# Designing a minibinder for a tetratricopeptide repeat protein

The target is a tetratricopeptide repeat-containing protein from Alicyclobacillus macrosporangiidus.

Target sequence: MAKAYLNKGLSKRANEILDQITAPAGVNDAMELALLYKRAGDMQKAHNVFASNYDVLMNDPNPTRQAWCWMDLANTLIWLRAPDSDIRRAFEKAIELLPSEPRFKDVYARWQGRAQRNNRKT

Starting binder sequence: MTSLERFEAAYRRAIAAGDEESFRAAIAEMEAYRASDDDISLESQRIVDERNLIIQDKLDELGLDELAEEMR

Computed backbone of the complex, before any changes:
Amino acid sequence: MAKAYLNKGLSKRANEILDQITAPAGVNDAMELALLYKRAGDMQKAHNVFASNYDVLMNDPNPTRQAWCWMDLANTLIWLRAPDSDIRRAFEKAIELLPSEPRFKDVYARWQGRAQRNNRKT
Amino acid sequence: MTSLERFEAAYRRAIAAGDEESFRAAIAEMEAYRASDDDISLESQRIVDERNLIIQDKLDELGLDELAEEMR
């Protein structure tokens, strides 16, 4: 239902439908809910999905799925301009769980370089 | 052609050209992807998120990091 409203550019209506989802059934449903909030333009509500489902998401026994959840959290935190330490922790958790995924290390290195350059500009 | 495919094409052109105009075009296609009715999946969003971080890094290298922040 919410995907149909996003597809028609009705993000306010999609947000109202998403707000009615209070208990995702599992890890994939929680990650998809966070995705739908991101597409609706509400990064804070996307982050709230991670926070409200933190224990189930970050204790997922599937290490590949958990690693991507940490990566998705890192991207959400970057958008929200969260503290660098929170962003770094999320990247490091993703890399620890799935060191074979080169994209995590590549993206982390790029973010790190940008963060260091921005600190020098202050 | 899907909105994701248009964004990927604009992204590749921007990486190759490396100039402000091509990055502005890629950012515009990323915003069109967000408003679109196609490619709503975790995998598609993860591609866009990765590309966006690379774009932001490139804009910072060009001294255009305010552009990246304005588009968010």

Every structure and binding outcome here is a computational prediction, not a measurement.

## The flanks of the interface

Q: If the binder carries Y33→W, is its binding predicted to get stronger?

A: Yes, much stronger. In the binder's second helix, Y33 rests against target R39 and hydrogen-bonds to it. Tryptophan keeps the packing and the backbone hydrogen bond but gives up the other hydrogen bond. Its broader ring may make a better partner for arginine's flat, charged end. W33 is carried forward.

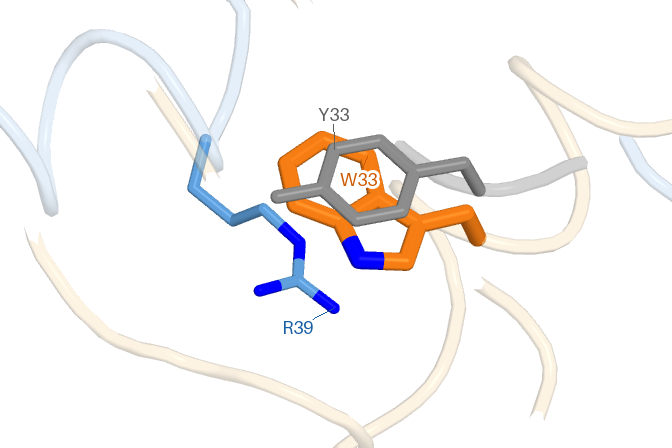
Y33→W beside target R39, with the old side chain in gray, the new one in orange and the target in blue. Here and below, any dashes link polar atoms that lie close in one sampled model; the discussion ignores those that don't recur across predictions.

Q: What is the verdict on W33→T, N52→I and D60→W together?

A: Highly detrimental to predicted binding. Threonine hardly reaches target R39. In the binder's third helix, I52 settles against target W79, while W60 trades salt bridges with target R117 and K121 for packing on R114 and R117 and a backbone hydrogen bond to R117. Losing the ring or the acid could be costly, but this step cannot separate them.

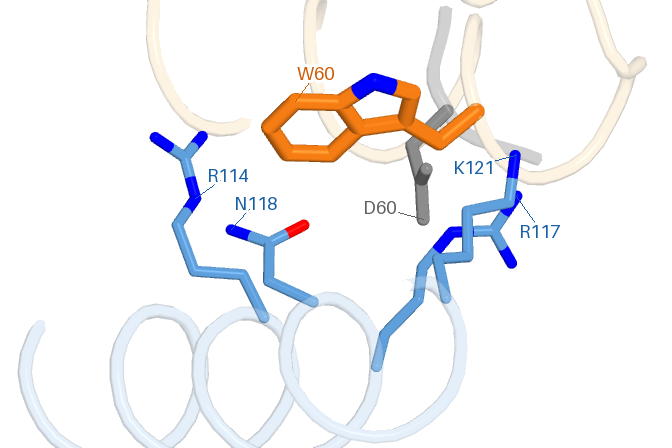
D60→W with target R114, R117, N118 and K121.

Q: How does A68→L compare with the best design so far?

A: It falls far short in predicted affinity. A68, in the binder's fourth helix, has no lasting contact with the target, and leucine only grazes target R114. These contacts do not explain the loss.

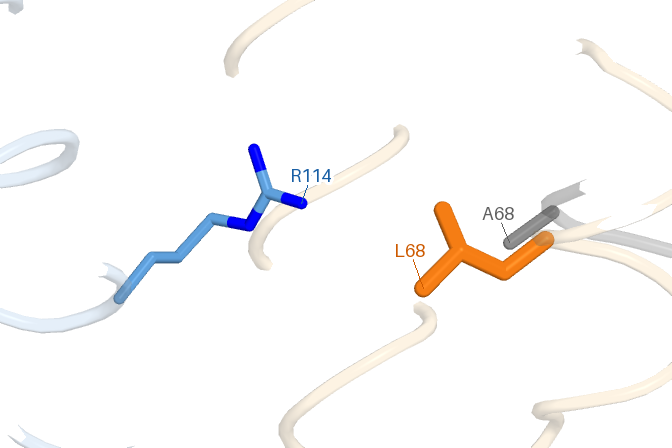
A68→L near target R114.

## The third helix and the loop before it

Q: Does Q45→S help, hurt or make no difference?

A: It is predicted to be neutral. Binder Q45 lies against target L35, whereas the shorter serine just brushes L35 and K38. That packing seems dispensable, though a new contact between binder M30 and target W79 may compensate. Q45 stays.

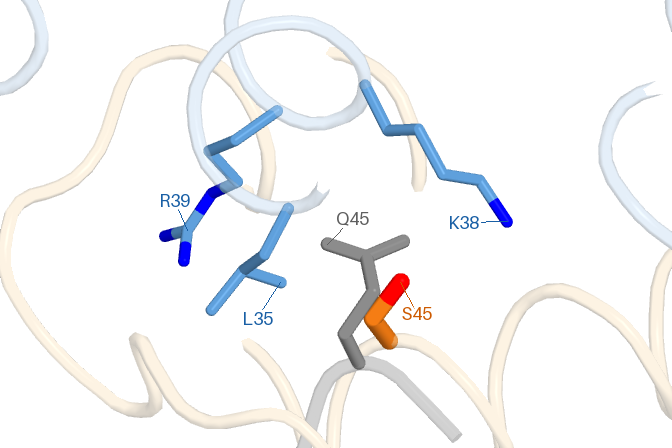
Q45→S with target L35, K38 and R39.

Q: Does the L53→T variant lose affinity?

A: Yes, the predicted loss is large. Midway along the third helix, binder L53 nestles against target I78 and W79. With threonine, the binder cannot be placed reliably. A shorter, more polar side chain probably covers this hydrophobic patch poorly, and threonine is also less suited to a helix.

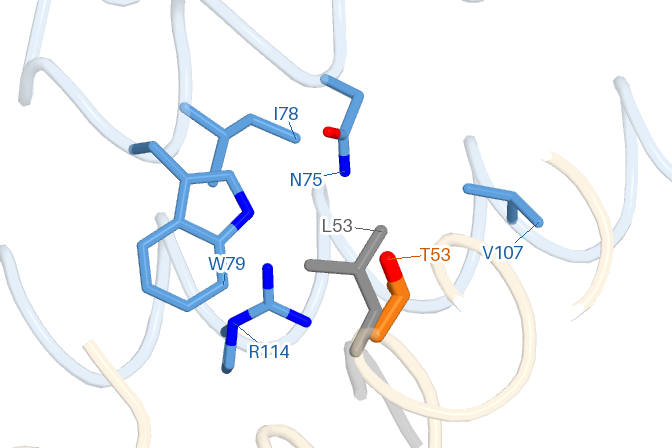
L53→T with target N75, I78, W79, V107 and R114.

Q: Up, down or flat: where does D38→N take binding?

A: Flat, in the prediction. Either residue in this binder loop makes a backbone hydrogen bond with target R39, suggesting that the charge here matters little. D38 stays.

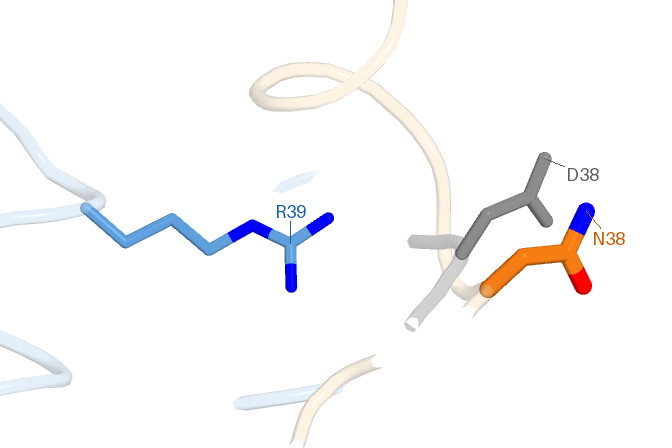
D38→N beside target R39.

Q: Would D49→S strengthen binding?

A: No, it is expected to weaken it sharply. Binder D49 forms a salt bridge with target K38 and touches N75, although it sits near the target's like-charged D72. Serine leaves the binding arrangement uncertain. The acid's reach and its pairing with lysine plausibly outweigh the nearby repulsion.

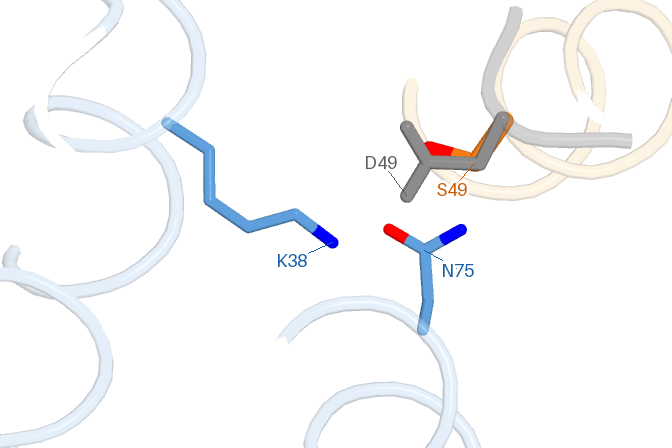
D49→S with target K38 and N75.

Q: What is the verdict on E50→P, D57→N and R72→E together?

A: Strongly detrimental, as modelled. Beforehand, binder E50 pairs with target R103, binder D57 pairs with target R110 and R117, and the binder's terminal R72 leans on target W79 and R81. The variant has no dependable placement, so its contacts cannot be read. Lost salt bridges and a proline within a helix are both suspects.

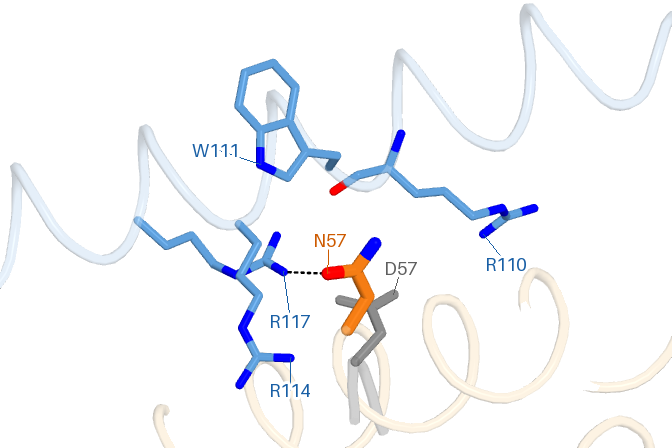
D57→N with target R110, W111, R114 and R117.

Q: How does E50→P alone compare with the best design so far?

A: Its predicted affinity is far lower. Proline loses the salt bridge to target R103 and most of the contact with V107. Lacking a backbone amide hydrogen, it may also distort the third helix. This mutation could account for the previous result, though that does not clear the other two.

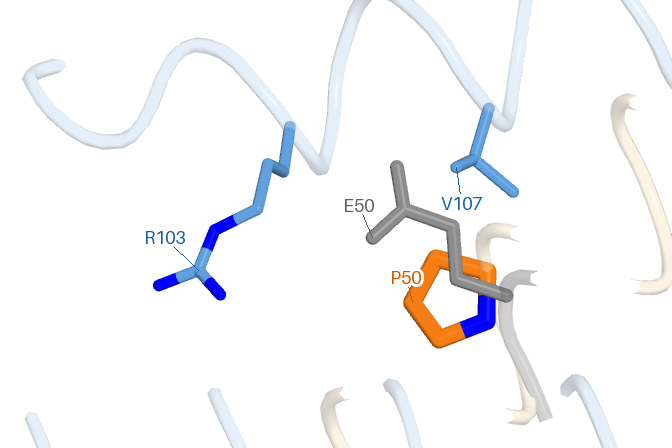
E50→P with target R103 and V107.

Q: How would you rate E50→M: helpful, harmful or neutral?

A: Helpful to predicted binding. Methionine also forfeits the salt bridge, but it packs against target M71, R103 and V107. A flexible, helix-friendly chain seems to suit this partly nonpolar surface. Elsewhere, binder D65 gains a salt bridge with target K121. M50 joins W33 in the best design so far.

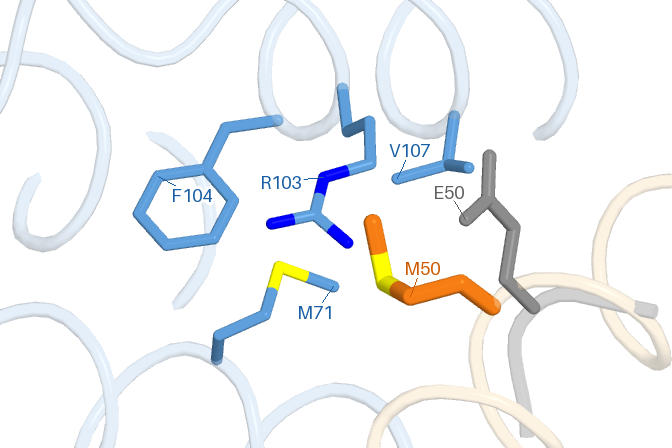
E50→M with target M71, R103, F104 and V107.

## Around the target's lysines and arginines

Q: Does D65→L cost affinity?

A: Yes, predicted affinity drops. D65, in the binder's fourth helix, pairs with target K121, while leucine finds no steady partner on the target. The missing salt bridge is the likely cause.

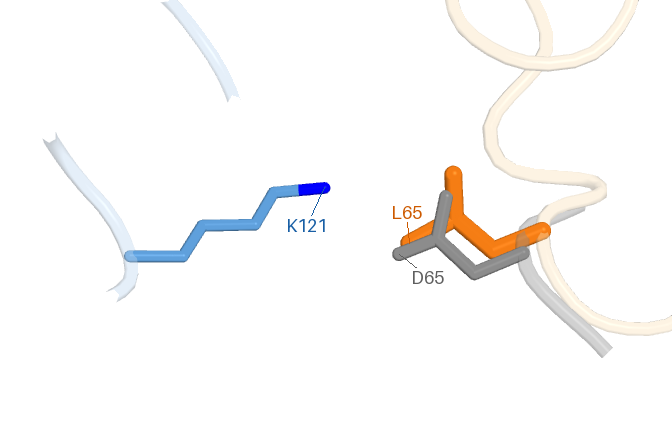
D65→L near target K121.

Q: Is binding up, down or flat with W33→L?

A: Far down, by prediction. Leucine loses the ring's packing and the backbone hydrogen bond with target R39. Binder R34 and S36 also lose their backbone bonds to that arginine, and binder D37 leaves target N7. An aromatic ring appears to steady this whole stretch in a way that hydrophobicity alone does not.

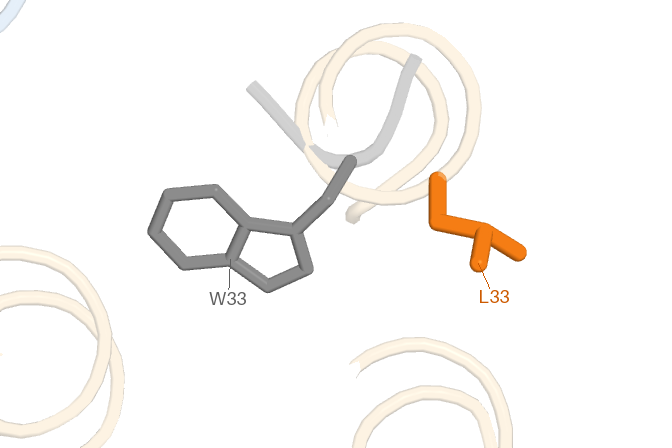
W33→L, with the old binder laid onto the new pose and no target residue near enough to draw.

Q: If the binder carries I54→M, does it bind more strongly?

A: No, modelled binding weakens instead. Both side chains lie against target R110 from the third helix, and binder M50 adds a contact with target W68. The contacts offer no clear reason for the decline.

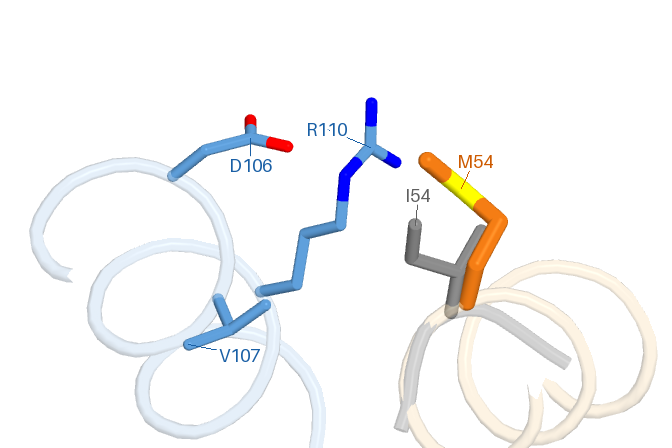
I54→M with target D106, V107 and R110.

Q: Your verdict on combining R34→Q, D37→Y and M71→Y in the binder?

A: Detrimental to computed binding. Q34 keeps a backbone hydrogen bond to target R39 but stops packing there, and Y37 contacts R39 where D37 touched target N7. Binder position 71 loses its faint contact with target W79. Binder W33 and S36 also lose their hold on R39, which may explain the decline, though no single mutation can be blamed.

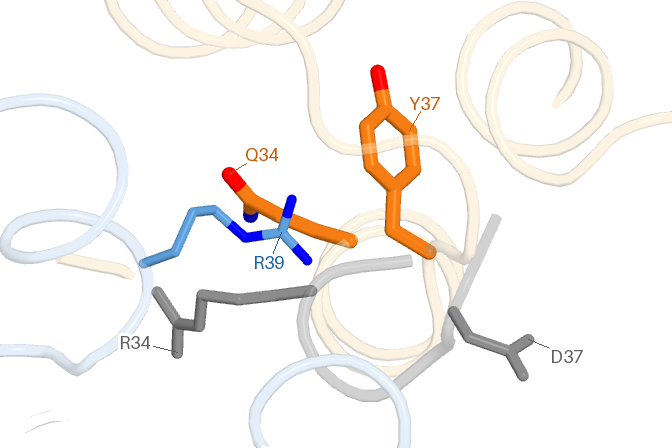
D37→Y and R34→Q near target R39, with the old binder laid onto the new pose.

## The charged positions of the third helix

Q: How does a variant with S41→Q, D49→N and D57→S measure up to the best design so far?

A: It trails far behind in predicted affinity. Binder S41, in the loop, only skims target L35, but D49 pairs with target K38 and D57 with target R110 and R117. No trustworthy arrangement emerges after the changes. Removing both acids is a plausible cause, although the three effects are entangled.

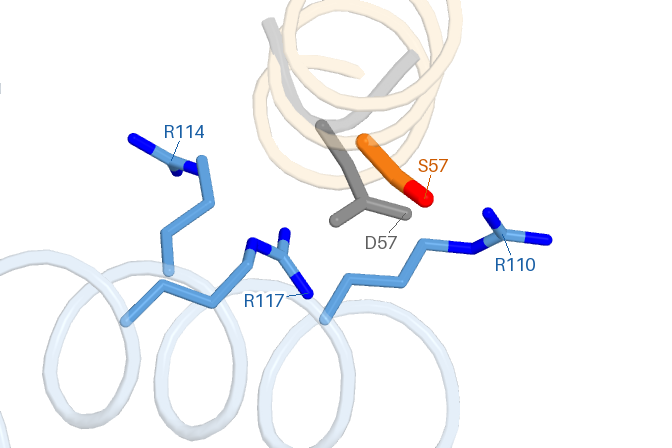
D57→S with target R110, R114 and R117, the variant laid onto the earlier design's pose.

Q: Does E61→H help, hurt or leave things as they are?

A: Predicted binding is about the same. Glutamate and histidine both make only glancing contact with target R117, so little appears to be at stake in this swap. E61 stays.

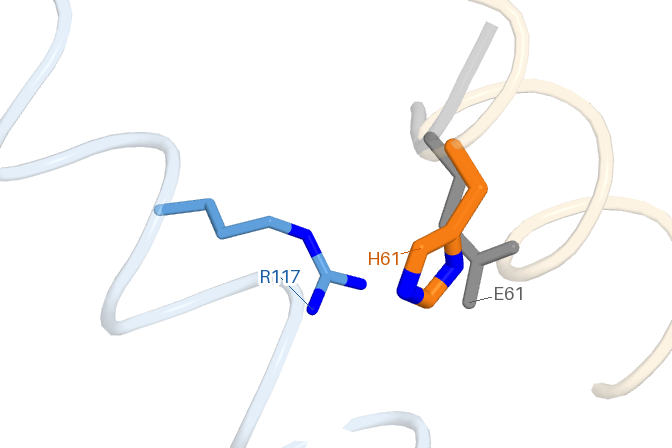
E61→H near target R117.

Q: Does the D49→Q variant give up affinity?

A: Yes, computed affinity falls. Glutamine still touches target N75 and hydrogen-bonds to K38 and D72, but the salt bridge is gone. Together with the serine result, this suggests that the charge matters and that neutral hydrogen bonds replace it only in part.

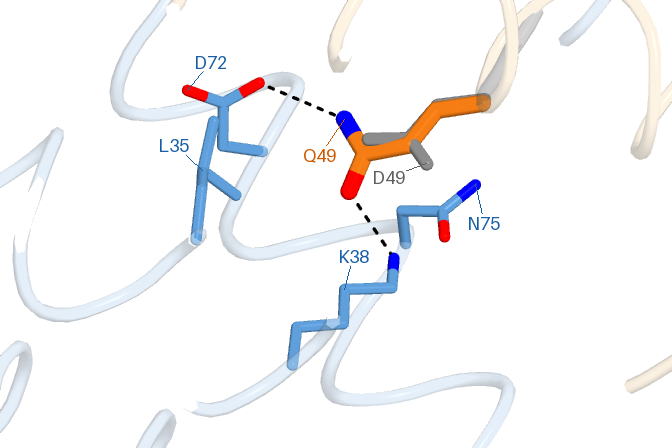
D49→Q with target L35, K38, D72 and N75.

Q: Up, down or flat for D60→Q?

A: Steeply down in predicted binding. Glutamine keeps the packing against target R114 but replaces the salt bridge to R117 with hydrogen bonds to R117 and N118. This strongly positive part of the target seems to prefer an acid.

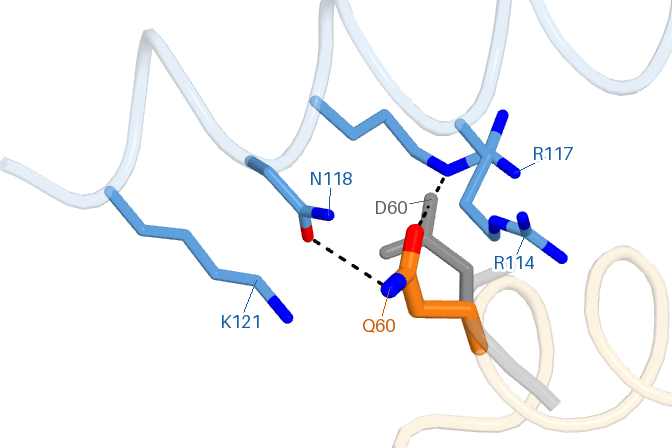
D60→Q with target R114, R117, N118 and K121.

Q: Would M50→E, N52→V and E61→K together strengthen binding?

A: Yes, it is predicted to strengthen, and all three are kept. The restored E50 packs against target R103, without methionine's contacts to target M71 and V107. V52, like the asparagine before it, has no steady target contact. K61 rests against target R117, despite the like charge of R110 nearby. Target R114 also gains packing from binder Q56 and a salt bridge from binder E69. These shifts may contribute, but no mutation can take the credit alone, especially as methionine outperforms glutamate when position 50 is the only change.

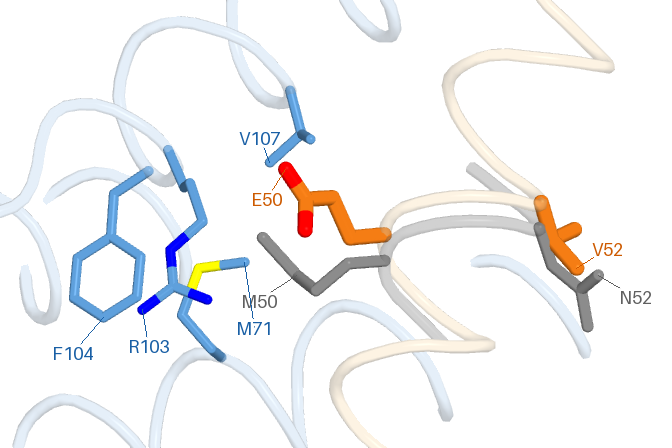
M50→E and N52→V, shown with target M71, R103, F104 and V107.

## The whole interface

The best design overall carries Y33→W, N52→V and E61→K. Its interface is confidently modelled, and it is predicted to bind far better than the starting design.

Final binder sequence: MTSLERFEAAYRRAIAAGDEESFRAAIAEMEAWRASDDDISLESQRIVDERVLIIQDKLDKLGLDELAEEMR

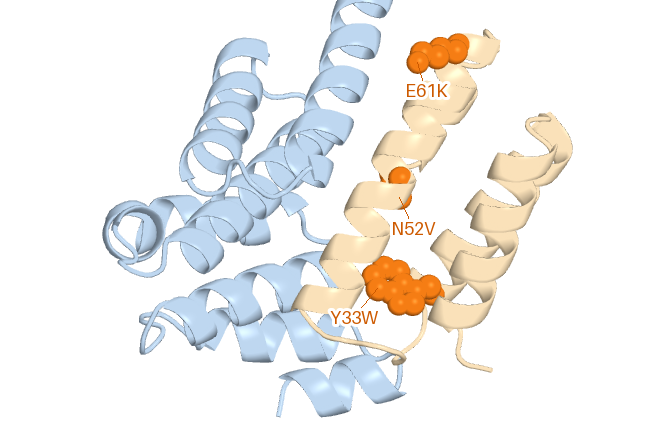
The final complex, with the target in pale blue, the binder in pale orange and the side chains that differ from the start as orange spheres.

The predictions favor a large aromatic residue at binder position 33, with tryptophan the best of those tried against target R39. They also favor leucine at 53, by the target's hydrophobic I78, W79 and V107. Acids are preferred at binder positions 49, 60 and 65, facing target K38, R117 and K121. Binder D57, paired with target R110 and R117, probably belongs with them, although it is only ever changed alongside other residues.

Binder position 50 accepts a long, helix-friendly side chain, either methionine or glutamate, while V52 and K61 are supported only as a group with E50. The single swaps tried at 38, 45 and 61 make little difference. The predictions argue against proline at 50, a nonaromatic residue at 33, threonine at 53 and neutral replacements for the key acids. They also disfavor methionine at 54 and leucine at 68, for reasons the contacts do not reveal.